# Fitting a nanobody to a charged helical surface of a small cysteine-rich domain

The site studied here offers few easy footholds. Two stretches of helix present acidic and basic side chains close together, with only a few nonpolar residues between them. A binder has to fill the nonpolar patches, satisfy the polar groups around them, and place each charge beside its opposite. The target is a cysteine-rich small domain-containing protein from an unclassified Arcobacter, and the binder is a nanobody. Throughout, structures and effects on binding are inferred by computation, not observed in an experiment.

Target sequence: MTYFDWMRDHASKHKEIINRLVDMSDEEIIQYFDFENMKKKEPDFCPLYERDKKCHDMETLNCFSCGCPYFRLNNDDSEILSYCSINHKNGGQMKAKKGIHQDCSKCTVPHKVNFVRRNFNKDWNQIMAKVYNVQ

Starting nanobody sequence: QVQLVESGGGLVQAGGSLRLSCAASGFTFSVNIMWWYRQAPGKEREWVAAINGNSRVIWYADSVKGRFTISRDNAKNTVYLQMNSLKPEDTAVYYCNVLVLGTSDYSYNYWGQGTQVTVSA

Co-folded model of the target and the binder:
């Protein structure tokens, strides 16, 4: 599964959930996307839910902005295949055969409640709009 | 400080009814989703019903649909669970629950002490 395939599938799941929450406030939608609630009510949203596993080591983990709006894919012939647009201190690099990928496994930014609140948009694609349209 | 106090539990025969209440304080009740959970002896705590702040979005576990009704009174800061057609398998401690979003990066999960519901055959 490519990153683009994942984004398309994830956006579809995200939209289906939001459509069921149409009468909820933004604050309530953020409450709903807490890891513990999502694990129980939306088991198909993330494959880690069936294993009762958080994707990051966080006391409070919010799943609304999964995929991080600062992530960037390079679509050119660059050795740098992906990167963080803000070069966050908790980000890293992962070497692969065809180049270097951004490693966000230790970065918790998109899962923080205040980040979700400040960057809130019911359409997940709008949150992620710059991922493949870098520069 | 956040407090949740459940009441209305008791002993009832199968087919009977009970109404549980949860009085809430210490947070802005009207903008928070309220949940009911239950825990039977030797089992994990399970979700039962939920209601959003304006009562327009309501969820029920499949095991209680058609028998239980969740409601809330925002003027009294109270959430209710009307339980009809009770079965012995509904025997559990019933808890109300709220997840409160802080002003920081955290959210906080609060639980009441619970109220016992016992349904005899």
């Amino acid at each position: 599964m490519t990153y683009f395939d994942w984004m398309r599938d994830h956006a579809s799941k995200h939209k289906e959930i939001i459509n069921r929450l149409v009468d909820m406030s933004d604050e309530e939608i953020i409450q709903y996307f807490d890891f513990e609630n999502m694990k129980k009510k939306e088991p198909d949203f993330c494959p880690l839910y069936e294993r009762d596993k958080k994707c990051h080591d966080m006391e409070t983990l919010n799943c609304f902005s999964c995929g991080c709006p600062y992530f960037r894919l390079n679509n050119d012939d660059s050795e740098i295949l992906s990167y963080c647009s803000i070069n966050h201190k908790n980000g890293g690099q992962m070497k692969a055969k065809k180049g270097i990928h951004q490693d966000c496994s230790k970065c918790t930014v998109p899962h923080k409640v205040n980040f979700v609140r400040r960057n809130f948009n019911k359409d997940w694609n709008q949150i992620m709009a710059k991922v493949y349209n870098v520069q | 400080q956040v407090q949740l106090v459940e009441s209305g539990g008791g002993l009832v025969q199968a087919g009977g009814s009970l109404r549980l209440s949860c009085a809430a304080s210490g947070f802005t009740f009207s903008v928070n989703i309220m949940w009911w959970y239950r825990q039977a002896p030797g089992k994990e705590r399970e979700w039962v019903a939920a209601i959003n702040g304006n009562s327009r979005v309501i969820w029920y576990a499949d095991s209680v649909k058609g028998r239980f009704t969740i409601s809330r009174d925002n003027a009294k800061n109270t959430v209710y669970l009307q339980m009809n057609s009770l079965k012995p398998e509904d025997t559990a401690v019933y808890y109300c629950n709220v997840l409160v979003l802080g002003t920081s990066d955290y959210s906080y999960n609060y639980w009441g002490q619970g109220t016992q519901v016992t349904v005899s055959a």

Residues are numbered sequentially along each chain. In the starting model, the binder's CDR1 lay near the target's Q31, and its CDR2 near D23, M24 and E28. In CDR3, L101 sat among the target's E27, I30, Q31 and V113, while neighboring residues reached K112, N114, R117 and T60. Each step below is compared with the reference, the best design up to that point.

## The CDR3 loop

Step 1 combined L101I and S107N, both in CDR3. Predicted binding was much weaker, and the reference stayed as it was. L101 had packed against the target's E27, I30, Q31 and V113, while the backbone of S107 hydrogen-bonded to T60. The model gave no reliable placement for the pair, so the new contacts are unknown. Isoleucine is as greasy as leucine but branches differently, which may have spoiled the fit; the pair cannot show which replacement did the harm.

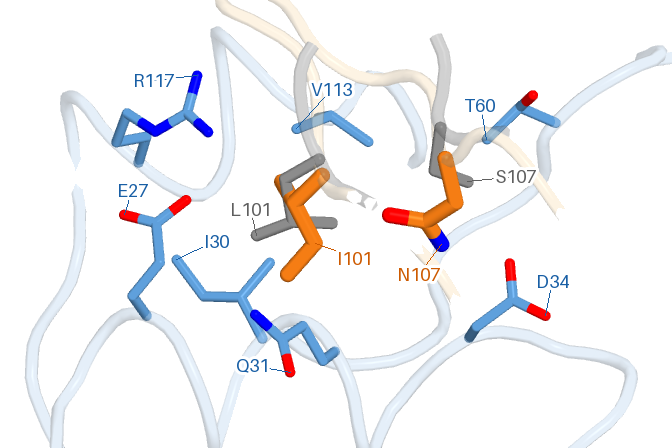
L101I and S107N near the target's I30, V113 and T60, with old side chains in gray, new ones in orange and target residues in blue, laid onto the earlier pose. Each close-up shows one of several predicted models, with close polar atoms joined by dashes; the discussion ignores those that don't recur across predictions.

Step 2 paired N52E in CDR2 with L101R in CDR3. The predicted affinity decreased sharply, so neither was kept. N52 had packed on the target's M24 and E28 and hydrogen-bonded to E28; L101 had its nonpolar contacts. No trustworthy pose emerged. A likely reason is charge: glutamate brought a negative group toward E28, and arginine put a positive one in a largely nonpolar spot close to R117.

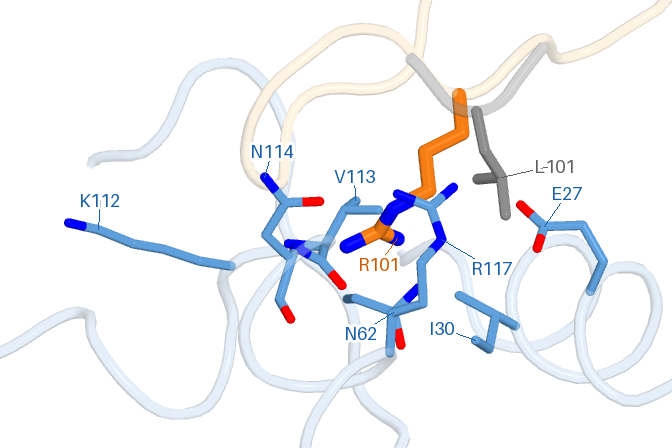
L101R, laid onto the earlier pose, near the target's E27, I30, V113 and R117.

Step 3 was a single CDR3 replacement, S104A. Predicted affinity was about the same, and the reference was retained. The backbone of S104 had hydrogen-bonded to the target's N114; the backbone of A104 still did, now to the backbone of N114. The neighboring D105 lost its backbone bond to V113. Since the serine side chain had made no listed contact, trimming it probably cost little.

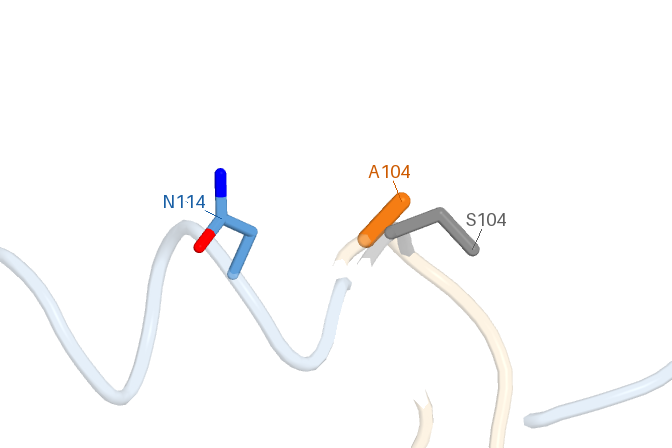
S104A beside the target's N114.

Step 4 joined L101T to Y106I, again in CDR3. The double variant was predicted to bind far more weakly, and it was dropped. Before the change, L101 filled its nonpolar patch, whereas Y106 only skirted the target's T60 and V113. Afterward the modelled interface could not be resolved with confidence. Threonine is smaller and more polar than leucine, so it may have filled the patch poorly, though the contribution of Y106I remains unseparated.

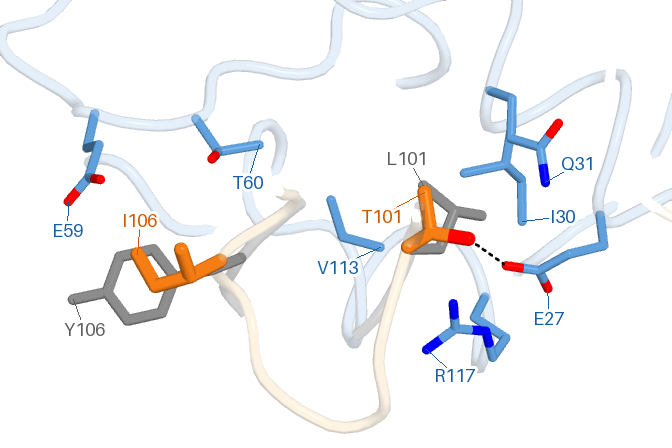
L101T and Y106I near the target's I30, V113, E59 and T60.

Step 5 returned to position 104 with S104D. Predicted binding was stronger, and this design became the new reference. The backbone hydrogen bond to the target's N114 was unchanged, and the nearby Y106 now packed on T60. The aspartate side chain itself made no listed contact, so the contacts explain the gain only in part; a negative charge in a region containing the target's K112 and R117 may have helped.

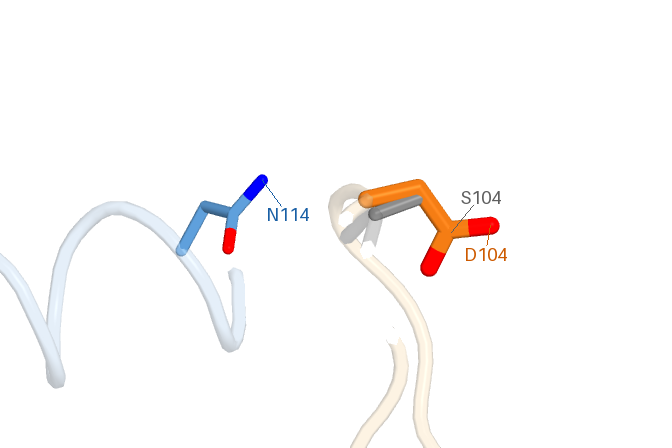
S104D beside the target's N114.

## CDR1 against the first helix

Step 6 changed two CDR1 neighbors, N32V and I33V. Predicted affinity fell by a large margin, and the reference did not change. The side chain of N32 had hydrogen-bonded to the target's Q31. I33 had packed on M24 and E28, with its backbone also bonded to Q31. The variant's pose was too uncertain to read. Valine cannot replace asparagine's hydrogen bond and is smaller than isoleucine, so either loss, or both, could have mattered.

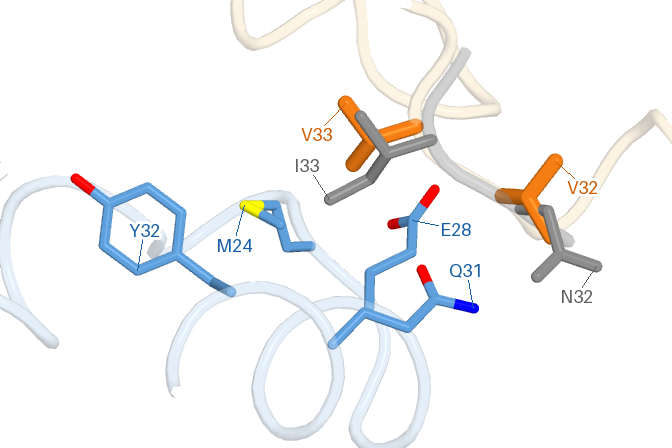
N32V and I33V near the target's M24, E28, Q31 and Y32.

Step 7 tested position 32 alone, with N32L. Predicted binding was essentially unchanged, and the reference stayed in place. The hydrogen bond to the target's Q31 gave way to packing on the same residue. I33 and W35 also packed on Q31, and the backbone of L99 bonded to it, while W35 left N37 and Y106 left T60. The new packing plausibly offset the lost bond. Losing the asparagine therefore need not be costly in itself, although leucine is larger than the valine of step 6.

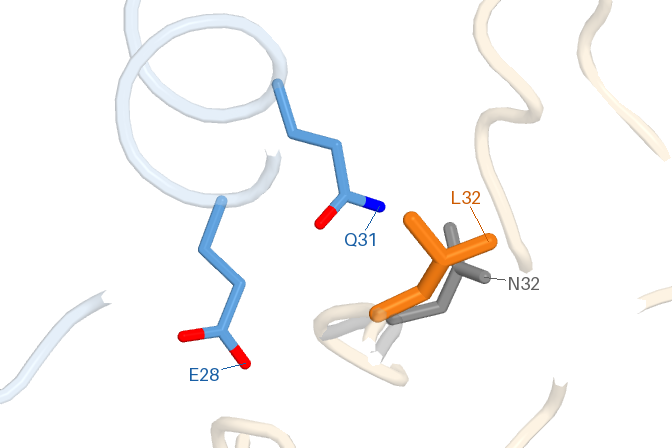
N32L beside the target's E28 and Q31.

## Where CDR3 meets CDR2

Step 8 brought together L101I and Y106D in CDR3. The result was much weaker predicted binding, and both were discarded. In the reference, L101 packed on the target's E27, I30, Q31 and V113, and Y106 on T60. No dependable pose showed what replaced those contacts. Aspartate lacks tyrosine's ring and so probably offered less to pack on T60. L101I had now appeared in two poor pairs, but never alone.

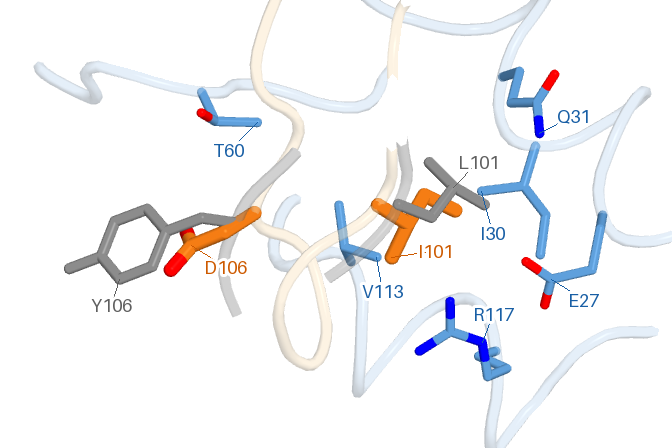
L101I and Y106D, laid onto the earlier pose, near the target's I30, V113 and T60.

Step 9 coupled N52I in CDR2 with G102Q in CDR3. Predicted affinity decreased greatly, leaving the reference as before. The N52 side chain had hydrogen-bonded to E28 and to the backbone of D23 on the target, besides packing on M24 and E28. The backbone of G102 had bonded to R117. The variant's arrangement could not be modelled confidently. Isoleucine cannot form hydrogen bonds through its side chain, a likely handicap, but the effect of G102Q was not isolated.

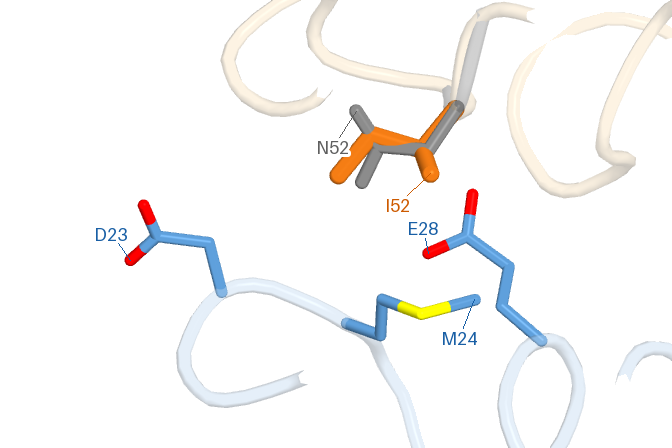
N52I beside the target's D23, M24 and E28.

Step 10 examined G102L by itself. It was predicted to bind more weakly, and the glycine was kept. The backbone bond from position 102 to the target's R117 disappeared, leaving L102 only close to that residue. D105 gained a hydrogen bond and packing with N114, but Y106 no longer packed on T60. Glycine has no side chain, so the added bulk of leucine may have shifted the loop.

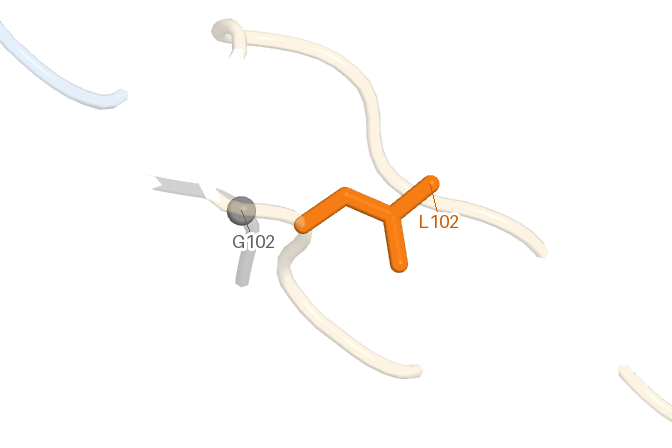
G102L, with no target residue close enough to be drawn.

Step 11 put N52Y in CDR2 together with T103E in CDR3. Predicted binding was weaker, and the reference was unaltered. Y52 packed on the target's M24 and Y32 but lost both hydrogen bonds of N52, to E28 and to the backbone of D23. R56 and V57 stopped packing on D23, and W59 on M24, while W47 gained packing on K40. E103 kept the backbone bond to N114. The bulkier tyrosine may have displaced CDR2, though T103E could also have contributed.

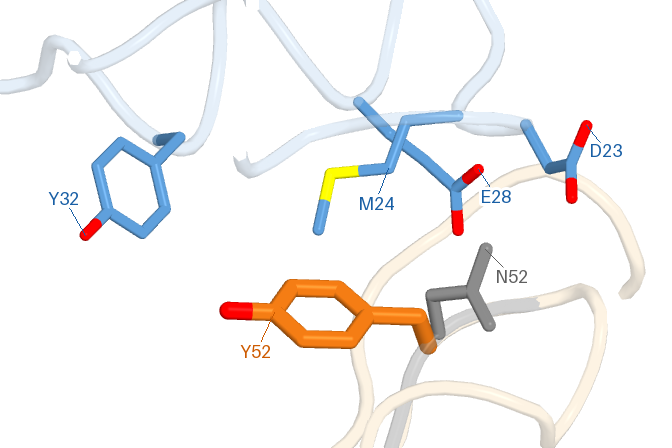
N52Y beside the target's D23, M24, E28 and Y32.

## CDR1 and the lysine-rich edge

Step 12 combined V31S in CDR1 with D105Q in CDR3. Predicted affinity increased, and the pair was carried into the new reference. V31 had merely neared the target's E28 and Q31; the backbone of S31 hydrogen-bonded to Q31. At 105, a salt bridge with K112 became a hydrogen bond, while packing on K112 and the backbone bond to V113 remained. T103 and D104 lost their backbone bonds to N114. These mixed contacts do not clearly explain the gain, nor do they divide the credit.

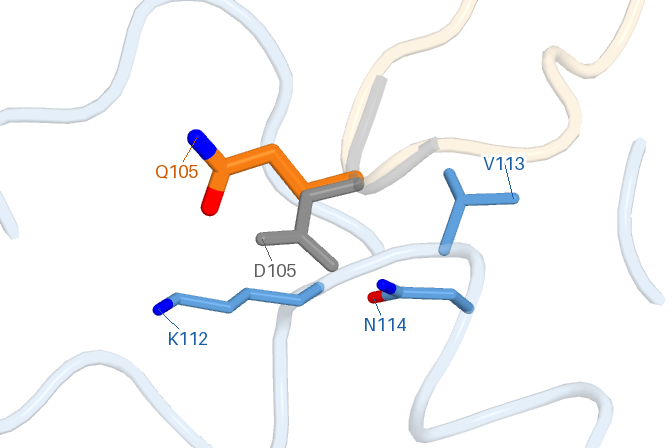
D105Q beside the target's K112, V113 and N114.

Step 13 introduced W35Q in CDR1 and V57T in CDR2. The design was predicted to bind more tightly, and both replacements were carried forward. W35 had packed on the target's N37 and K41, whereas Q35 only approached K40 and K41. T57 kept its packing on M24 but not on D23. Elsewhere, Y37 gained a hydrogen bond to K40 and W47 packed on it; S31 lost its bond to Q31, and I33 its packing on M24. The smaller glutamine may have made room for Y37 and W47 near K40, but the pair was not separated.

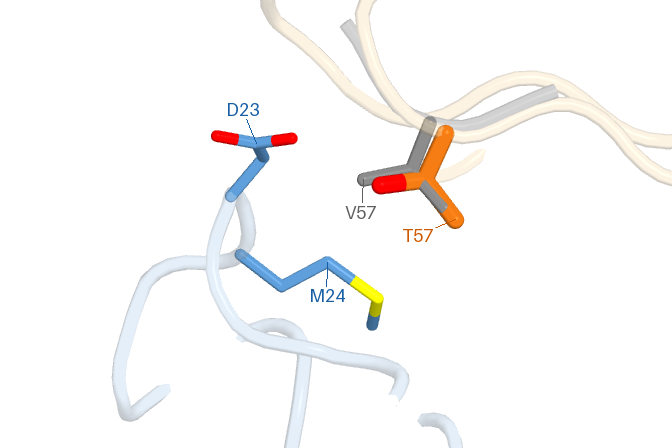
V57T beside the target's D23 and M24.

Step 14 matched S31Y in CDR1 with G102V in CDR3. Predicted binding was far weaker, and the reference was left intact. S31 had only neared the target's E28 and Q31, while the backbone of G102 held R117. The model did not produce a pose firm enough to show their replacements' contacts. Both new side chains are bulkier, which may have caused crowding at one site or both.

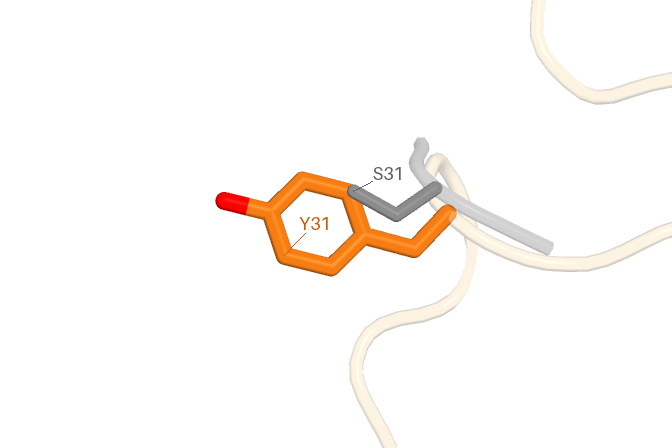
S31Y, with no target residue close enough to be drawn.

## The core contacts

Step 15 joined I33Y in CDR1 to N52S in CDR2. Predicted affinity dropped steeply, and neither was retained. I33 had packed on the target's E28 and made a backbone bond to Q31; N52 had bonded to E28 and to the backbone of D23, and packed on M24 and E28. The new interface was left unresolved. Serine is polar but shorter than asparagine, so it may not have spanned the same contacts; the larger tyrosine may also have fitted poorly.

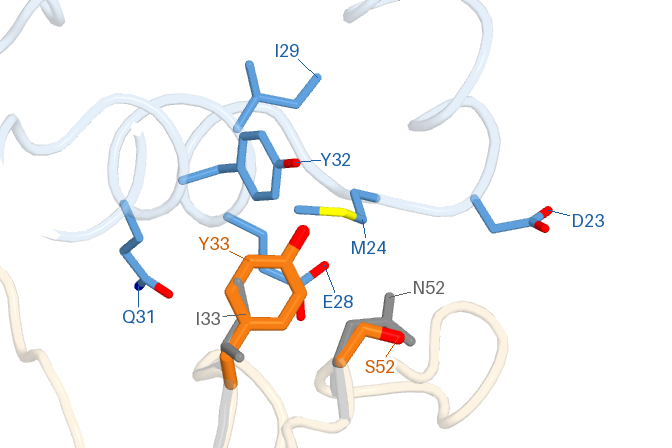
I33Y and N52S, laid onto the earlier pose, near the target's D23, M24, E28 and Q31.

Step 16 replaced two adjacent CDR3 residues, L101F and G102T. The variant was predicted to bind much more weakly, and the reference stood. F101 kept all of leucine's contacts and added the target's R117, but T102 lost the backbone bond to R117. D104 formed a salt bridge with R117, I33 packed on M24, and Q35 bonded to K41. Against that, Y37 lost its bond to K40, and Q105 lost its packing on K112 and its backbone bond to V113. The larger phenylalanine may have disturbed the loop, but the pair leaves this open.

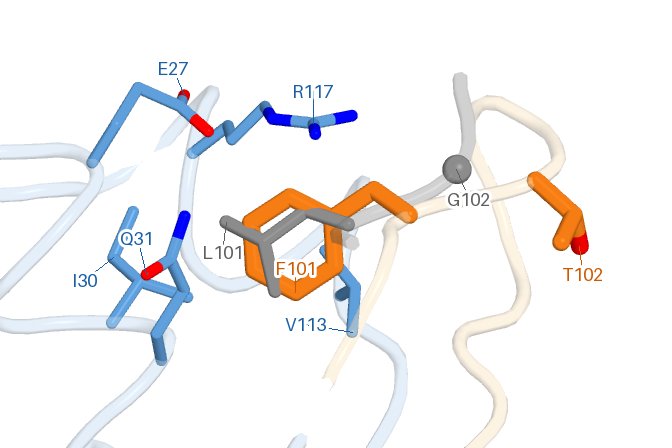
L101F and G102T near the target's E27, I30, Q31, V113 and R117.

The best design overall was therefore the one reached at step 13, carrying V31S, W35Q, V57T, S104D and D105Q. Its predicted binding was far stronger than that of the starting nanobody, with moderate confidence in the modelled interface.

Final nanobody sequence: QVQLVESGGGLVQAGGSLRLSCAASGFTFSSNIMQWYRQAPGKEREWVAAINGNSRTIWYADSVKGRFTISRDNAKNTVYLQMNSLKPEDTAVYYCNVLVLGTDQYSYNYWGQGTQVTVSA

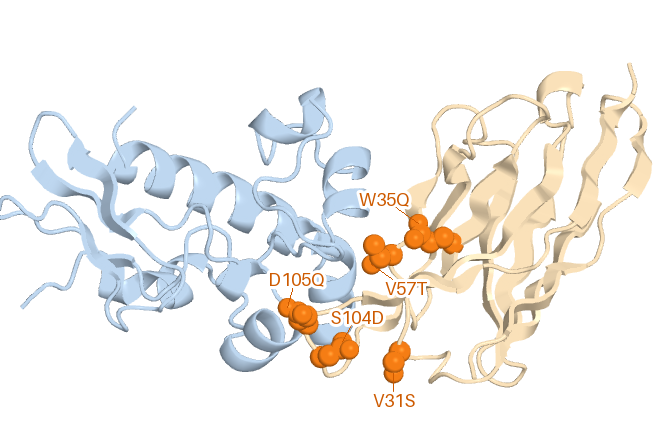
The whole final complex, with the target in pale blue, the binder in pale orange and the replaced side chains as orange spheres.

## What this target wants from a binder

The predictions favor a nonpolar, leucine-shaped side chain at 101, set among the target's E27, I30, Q31 and V113. Isoleucine, threonine, arginine and phenylalanine all appeared in much weaker designs, though always with a partner. Next to it, position 102 should stay glycine: leucine alone weakened predicted binding, and glutamine, valine and threonine occurred only in poor pairs.

In CDR2, asparagine at 52 suits the target's E28 and the backbone of D23. Glutamate, isoleucine, tyrosine and serine all accompanied losses, again in pairs. R56, never varied, placed a positive charge against D23; adding negative charge near D23 and E28 looks unwise.

In CDR1, isoleucine at 33 is the safer choice, since valine and tyrosine appeared only in failed pairs. Position 32 is more forgiving, as leucine matched asparagine there. Serine at 31 and glutamine at 35 belonged to improved pairs, so their separate value is unproven, as is that of threonine at 57 and glutamine at 105. Aspartate at 104 has the clearest support, having raised predicted affinity alone where alanine made no difference. Finally, an aromatic residue at 106 remains sensible beside T60, because isoleucine and aspartate were seen only in weaker pairs.